Student: The target is an OmpR/PhoB-type domain-containing protein from Comamonadaceae, or possibly one domain of it: MFEQNSPHIAVLDPSPRTRWHASRAVKMLGYTPVVFAHVDELISQVAPGGNFEAMLLSIPSAPDDVQKLVGQVRETLRYHTPLIMSARKRQIRGLSLLHAGPDDAVLPEPSTFEEMYFMLEFFLRQRNRPVVPRSLDWQEFSLLSPFDMVDVAGTEIRLTPIEFDLAAEFFRHMNRPLDREHLEMIGWQSGVAAGSRTLDANVSKLRRKLGLYVDQPHGLSLHAVWGMGYQLSQLGKREAPGTWTFPADFRVASAAPSQLST

The starting nanobody, numbered sequentially, is: EVQLAESGGGLVEPGGSLRLSCAASGRSISDYIMGWGRQAPGKQRELVATITSDGTTIYVDSVKGRFTISRDNAKNTVYLQMNSLKPEDTAVYYCNALGLSPEGFYQWSWGQGTQVTVSS

This is the structural model for those sequences.
């Protein structure tokens, strides 16, 4: 039986780039993003009183457009749905005149991806809602959300957002092949297609940046699986103490693997 | 977190006056945009007046010239002086605060409300 109230967070933003960043932050925290480019899409696709944990809403520049947009959103969503509004500082006085709910907030623009992530994480925690931990640990590897960074035995390696999201998925599925459609969905969400043969290029870059070759000391290989996609594999027994004592099908809630290897 | 407590509501005849107070605690209101909203029976809450941290005031047209919002940052209190009251002003009046959090975003806080009844 399907649960009708799933943990969704809505994103309404006409800009494909910032919409993608907001969607990514939602996913990174463990929620399902539902994205809209325009309020008409929201109205047509969401029955009145639609149930979301929150809405990330990009505020238009013109003051009259702001009042209209927020009114349309309020008429569509459940009354108590928190609105997290991205707005320039000069707009904040005008937003103080909105019919604001008790849990509404304004994120001043410009904001970094990290600031958006931390604000959303804070909102969820204030409401006692679960969030995915910022660190995904596997042996000497620590994948550090939202910084798109991997610590490998004390060396910090910066990844692109796509490389980081792929890496996180591979580490969660150690020794299990992931098909191309799955990996492409991870890296290229709706509205912002990677638009290129870039899965192979991104996997190649990720492999190089993290040293995921058969002949490298980490004991991990990121390799193609013919007719399927890619797999991150734990290679045979290694001298490193944590590599082979940790379950291949790792769950984030289990004991941190770095304690065993470092 | 700022906590807001309204007082000063009551029953008054048309043409009368009331002064509402909003006592804030937990944080200083000096950096907050403060305001008053109201909710009449069967209607949605509407904003009435706003006062910025630097003292700039904004009113909805229905109360201009009759209502005055003011703030006393030393007492951590906001006031709404309501003159020439009309039966249409009957509502629960709520104080609100919009302020910058340590996390870098603006958030609203609302009080519990105080009843104002204007009847002949």
């Amino acid at each position: 039986m399907f649960e009708q109230n799933s943990p969704h967070i809505a994103v309404l933003d006409p800009s494909p780039r910032t919409r993608w960043h907001a969607s990514r932050a939602v996913k990174m925290l463990g929620y399902t993003p539902v994205v809209f480019a325009h309020v008409d899409e929201l109205i047509s696709q969401v029955a009145p009183g639609g149930n979301f944990e929150a809405m990330l809403l990009s505020i238009p520049s013109a003051p009259d457009d702001v009042q209209k947009l927020v009114g349309q959103v309020r008429e569509t969503l459940r009354y108590h749905t928190p609105l997290i509004m991205s707005a320039r500082k000069r707009q904040i006085r005008g937003l103080s005149l909105l019919h604001a709910g008790p849990d509404d907030a304004v994120l001043p623009e410009p904001s970094t991806f990290e600031e958006m992530y931390f604000m959303l994480e804070f909102f969820l925690r204030q409401r006692n809602r679960p969030v995915v931990p910022r660190s995904l640990d596997w042996q000497e590897f620590s994948l550090l959300s939202p910084f798109d960074m991997v610590d490998v035995a004390g060396t910090e390696i910066r990844l692109t957002p796509i490389e980081f999201d792929l890496a996180a998925e591979f580490f969660r599925h150690m020794n299990r092949p992931l098909d191309r459609e799955h990996l492409e969905m991870i890296g290229w969400q709706s509205g912002v297609a990677a638009g290129s043969r870039t899965l192979d290029a991104n996997v190649s870059k990720l492999r190089r940046k993290l040293g995921l070759y058969v002949d490298q000391p980490h004991g991990l290989s990121l390799h193609a699986v013919w007719g399927m996609g890619y797999q991150l594999s734990q290679l045979g027994k290694r001298e490193a103490p944590g590599t082979w004592t940790f379950p291949a099908d790792f769950r984030v809630a289990s004991a941190a693997p770095s304690q065993l290897s470092t | 977190e700022v906590q807001l407590a309204e007082s000063g509501g009551g029953l008054v005849e048309p043409g009368g006056s009331l002064r509402l107070s909003c006592a804030a605690s937990g944080r200083s209101i000096s950096d907050y945009i403060m305001g008053w909203g109201r909710q009449a029976p069967g209607k949605q809450r509407e904003l009435v007046a706003t006062i910025t941290s630097d003292g700039t005031t904004i009113y909805v047209d229905s109360v201009k010239g009759r209502f005055t919002i003011s703030r006393d940052n030393a007492k951590n209190t906001v006031y709404l002086q309501m003159n020439s009251l009309k039966p249409e002003d009957t509502a629960v009046y709520y104080c609100n605060a919009l302020g910058l959090s340590p996390e870098g975003f603006y958030q609203w806080s609302w009080g519990q409300g105080t009843q104002v009844t204007v009847s002949s």

Where do they meet?

Tutor: The target offers a helical stretch around Ile92 to Leu97, the following loop, a strand from Ala105 to Pro108, and helical Met119 and Phe122. The binder's CDR1 and CDR2 face the first stretch, while CDR3 reaches the strand and Phe122. All structures and binding effects here are computed, with no experimental test.

Student: The first step is Y106W+W108K, in CDR3. Binder Tyr106 touches target Ile92, Val106 and Pro108, with a backbone hydrogen bond to Val106. Binder Trp108 covers target Met85, Ala100 and Asp104 through Val106.

Tutor: The pair is predicted to be severely damaging, leaving no reliable pose. Lysine probably cannot replace a broad ring on that mostly nonpolar patch, though either swap could be responsible.

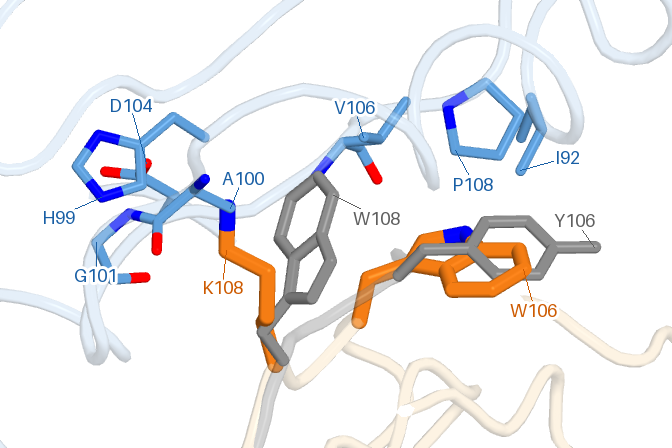
Y106W+W108K overlaid near target Ile92, Ala100 and Val106, with old side chains gray, new ones orange and target residues blue. Throughout, dashed lines are the polar contacts of just the one model drawn; only those that persist from model to model count as bonds in the text.

Student: What about T50S+Y106F? Thr50, in CDR2, grazes target Ser96 and Leu97.

Tutor: It underperforms badly in silico, with no dependable placement. Only a methyl and a hydroxyl are removed, and the contacts don't explain so large a loss.

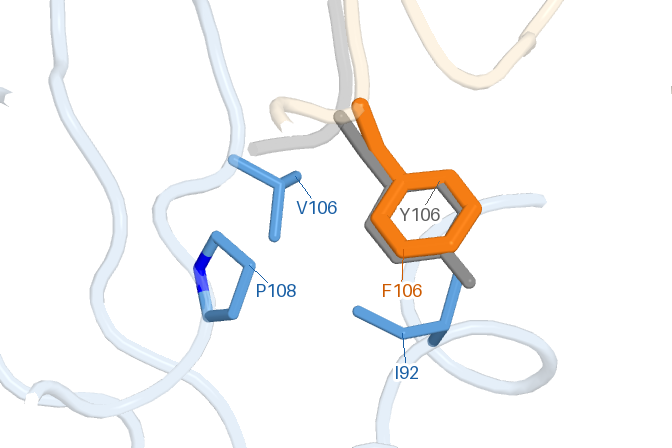
Y106F beside target Ile92, Val106 and Pro108.

Student: Next is P102S+E103Q, in CDR3. Binder Pro102 has no consistent contact, and Glu103 rests against target Phe122.

Tutor: The predicted effect is positive, and this becomes the working design. Gln103 still meets Phe122, and Ser102 stays free. A neutral amide may suit an aromatic neighbor better than a charge, or losing proline may relax the loop.

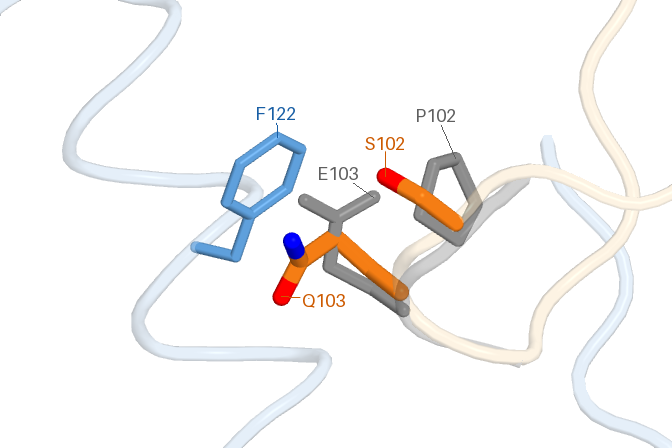
P102S+E103Q with target Phe122.

Student: And T56D+Y106R? Thr56, in CDR2, just brushes target Arg93, and Tyr106 keeps its original partners.

Tutor: By the score it is far inferior, and its position is uncertain. Aspartate might pair with Arg93, but arginine seems ill suited to the nonpolar spot between target Ile92 and Pro108.

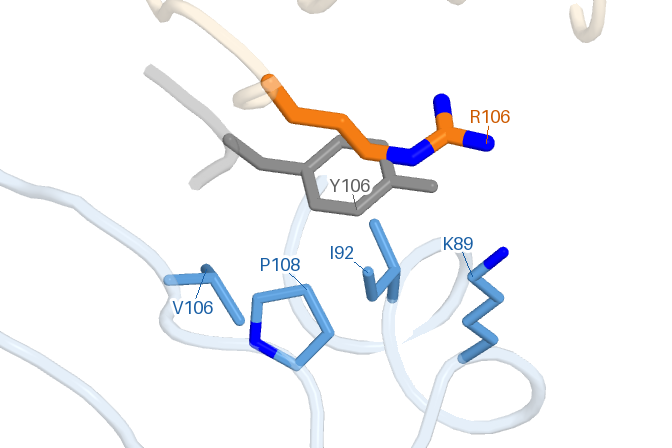
Y106R overlaid near target Lys89, Ile92 and Pro108.

Student: I58W+W108N changes Ile58, a CDR2 residue against target Arg93 and Leu97, along with Trp108 on its broad patch.

Tutor: The predicted effect is strongly negative, and no clear pose emerges. Asparagine likely leaves that patch uncovered, while the added tryptophan may crowd CDR2.

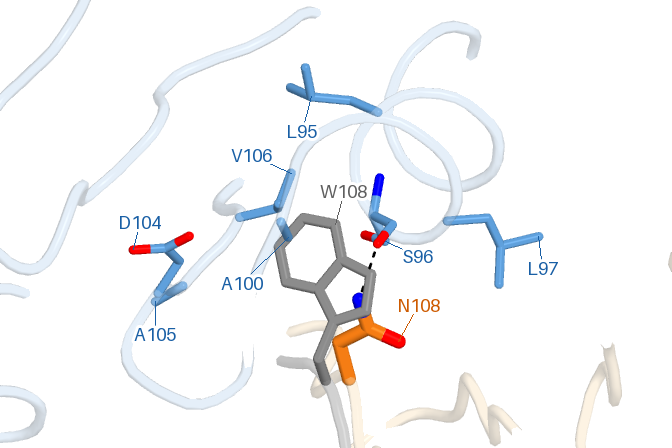
W108N among target Leu95, Ala100 and Val106.

Student: How does L98V+Y106F fare? Binder Leu98, in CDR3, lies against target Ile92 and Ser96, and Tyr106 also meets Ile92.

Tutor: It heavily underperforms the working design in silico, without a trustworthy pose. Valine may be too short, but Y106F appears in an earlier loss too.

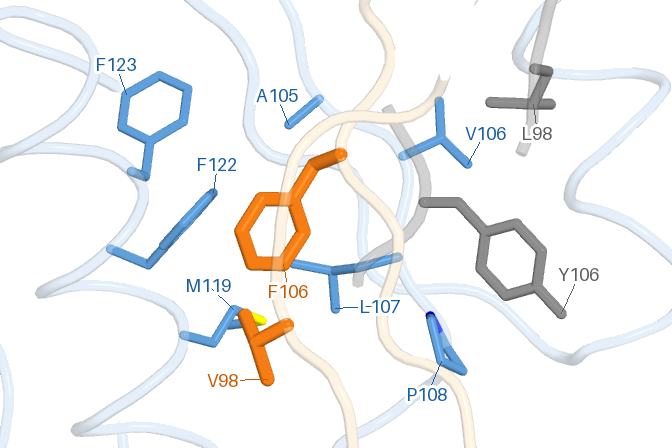
L98V+Y106F with target Val106, Pro108 and Phe122.

Student: S53Q+L98F changes that same leucine, plus Ser53 in CDR2, which has no lasting contact.

Tutor: This is predicted to be advantageous, so both swaps carry forward. Phe98 keeps target Ile92 and Ser96 and gains Val106, which binder Tyr106 stops packing against while keeping its backbone bond. Gln53 makes no regular contact yet. The ring plausibly fills more space, though its effect isn't isolated.

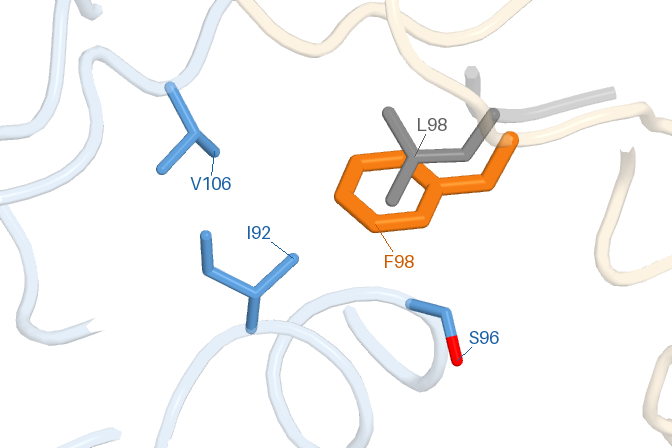
L98F beside target Ile92, Ser96 and Val106.

Student: Then F98I+G104Y, replacing that ring and a CDR3 glycine that skims target Pro108?

Tutor: It is much inferior by the score, with no credible placement. Isoleucine may not reach as far as the ring, and tyrosine may restrict a loop shape that glycine allows.

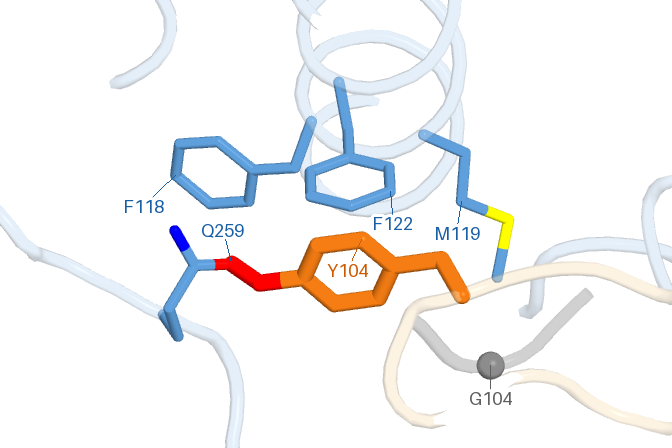
G104Y with target Phe118, Met119 and Phe122.

Student: G104N+Y106N puts amides at the two binder positions next to target Pro108.

Tutor: The combination is predicted to be very damaging, and the pose is unresolved. A short polar side chain probably cannot cover target Ile92 and Pro108 as tyrosine does.

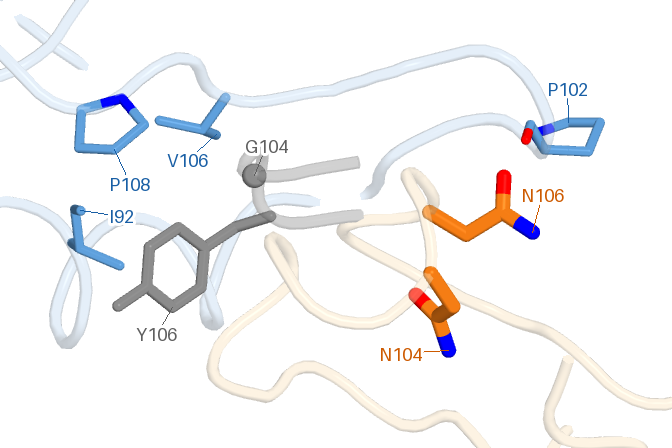
G104N+Y106N overlaid near target Ile92, Val106 and Pro108.

Student: And G104N+Y106P, at the same two positions?

Tutor: Its predicted effect is sharply negative, again without a settled pose. Proline lacks both an aromatic ring and a backbone NH, so it may disrupt packing and the pairing with target Val106.

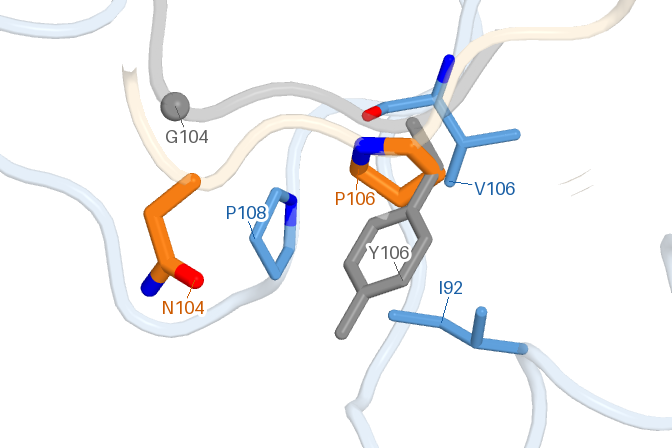
G104N+Y106P overlaid beside target Ile92, Val106 and Pro108.

Student: F105I+Y106L swaps neighboring rings. Binder Phe105 sits on target Ala105, Met119 and Phe122, and Tyr106 on Ile92 and Pro108.

Tutor: It underperforms by a wide margin in silico, and the binder docks differently. Leu106 keeps the backbone bond but moves to target Ala105, Phe122 and Phe123, while Ile105 meets Ala100. Being nonpolar seems insufficient to hold the original arrangement.

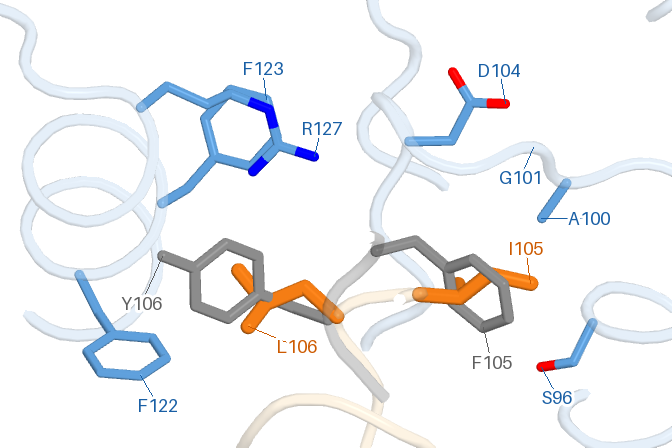
F105I+Y106L in an overlay with target Ala100, Phe122 and Phe123.

Student: What of Y106L+W108F? Tyr106 is as before, and Trp108 now touches target Ser96 as well as its original patch.

Tutor: That is greatly inferior by the score, with no convincing pose. Both side chains shrink, presumably leaving gaps along the target strand.

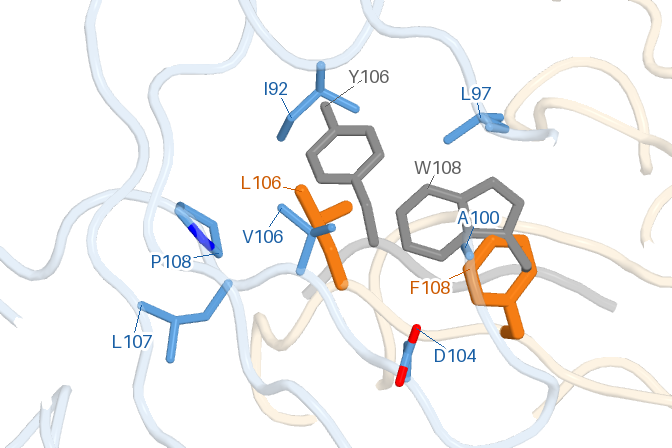
Y106L+W108F near target Ile92, Ala100 and Val106.

Student: F98T+Y106I replaces two binder rings that share target Ile92.

Tutor: It is predicted to be highly damaging, and the pose shifts. Thr98 lands on target Phe118, Met119 and Phe122, and Ile106 on Met119, Phe122 and Phe123. The backbone bond to Val106 survives, suggesting that it cannot fix the orientation alone.

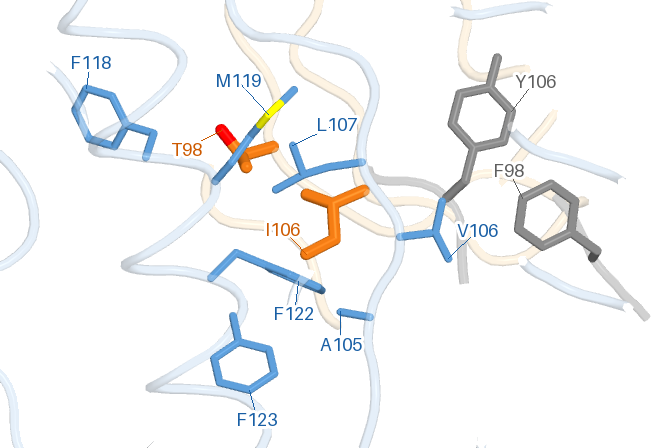
F98T+Y106I with target Val106, Met119 and Phe122.

Student: Next comes T50N+Y106K. Binder Thr50 now leans on target Leu97, and Tyr106 still spans Ile92 and Pro108.

Tutor: The predicted effect is steeply negative, and the binder finds no definite position. Lysine may put a charge where a ring fits better, although the asparagine's share is unknown.

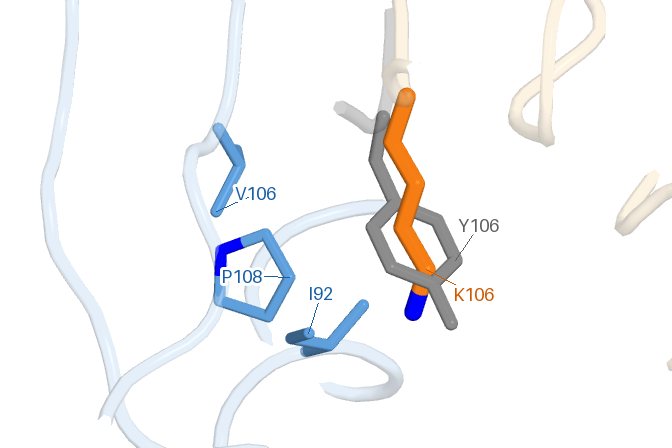
Y106K overlaid near target Ile92, Val106 and Pro108.

Student: And T50G+Y106I, changing those same residues?

Tutor: It underperforms drastically in silico, with no firm pose. Glycine has no side chain to offer target Leu97, and isoleucine probably lacks tyrosine's reach.

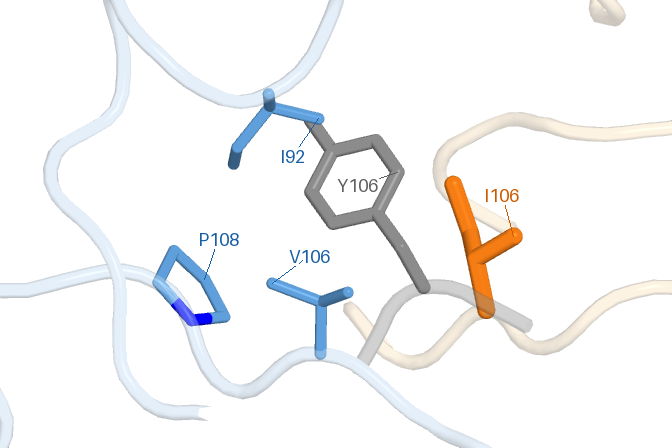
Y106I overlaid beside target Ile92, Val106 and Pro108.

Student: I33N+T50N pairs that threonine with Ile33, which touches target Arg93 and Ser96 from CDR1.

Tutor: It is superior by the score and becomes the working design. Asn33 hydrogen-bonds to target Ser96 and the Arg93 backbone. Asn50 bonds to the Ser96 backbone and retains Leu97. Binder Trp110 gains a bond to the target's Gly101 backbone, while binder Thr52 loses Arg93. The amides seem to satisfy exposed polar groups on the helix, which also points to Y106K as the likelier problem in T50N+Y106K.

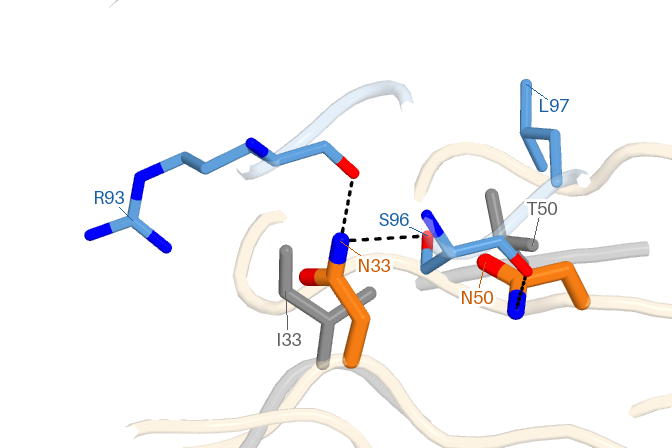
I33N+T50N against target Arg93, Ser96 and Leu97.

Student: What about N50Q+G104R? Asn50 has those Ser96 and Leu97 contacts, and Gly104 still skims target Pro108.

Tutor: The predicted effect is negative. Gln50 adds a bond and packing with Ser96, but binder Asn33 loses its Arg93 bond and Ser96 packing, and binder Leu47 loses target His99. Arg104 only grazes Pro108. The longer amide may displace its neighbor, though arginine could contribute.

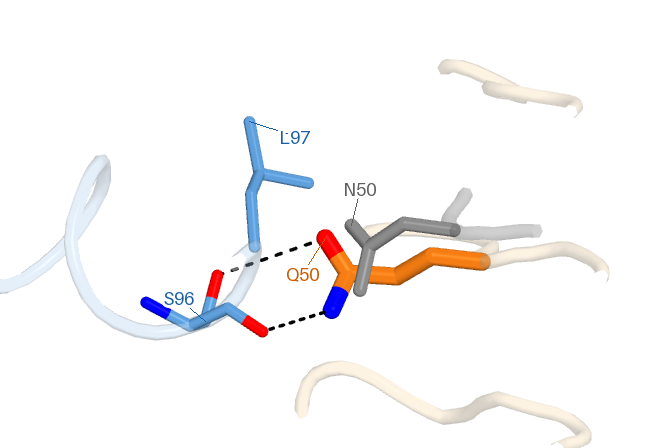
N50Q beside target Ser96 and Leu97.

Student: Which design is best overall?

Tutor: The one carrying I33N+T50N+S53Q+L98F+P102S+E103Q. It far outperforms the start in silico, with a confidently predicted interface in which Gln53 also hydrogen-bonds to target Arg93. Its sequence is: EVQLAESGGGLVEPGGSLRLSCAASGRSISDYNMGWGRQAPGKQRELVANITQDGTTIYVDSVKGRFTISRDNAKNTVYLQMNSLKPEDTAVYYCNAFGLSSQGFYQWSWGQGTQVTVSS

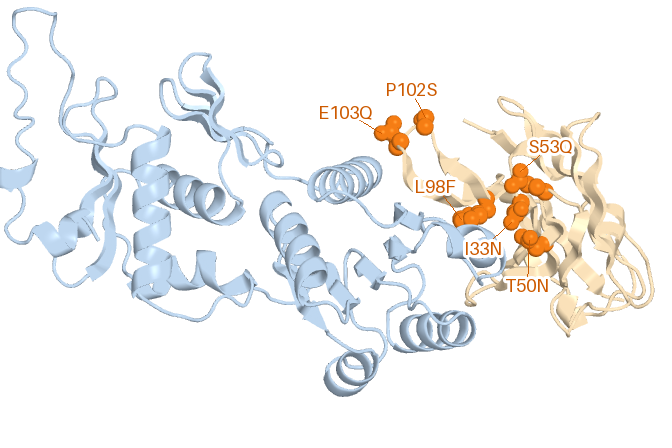
The whole final complex, with the target pale blue, the binder pale orange and changed side chains as orange spheres.

Student: So what does this target want from a binder?

Tutor: The predictions favor an aromatic CDR3: Phe98 on target Ile92 and Val106, Phe105 on Met119 and Phe122, Tyr106 on Ile92 and Pro108 with its backbone paired to Val106, and Trp108 across Met85, Ala100 and Val106. They also favor short amides at binder positions 33 and 50, bonding to the helix at Arg93 and Ser96, with binder Leu47 and Ile58 covering target Leu97. Neutral Gln103 suits the spot beside target Phe122.

They argue against replacing binder Tyr106 or Trp108, even with other aromatics, and against shrinking position 98, enlarging Gly104 or lengthening Asn50. Every swap comes in a pair, so these single-position preferences remain inferences.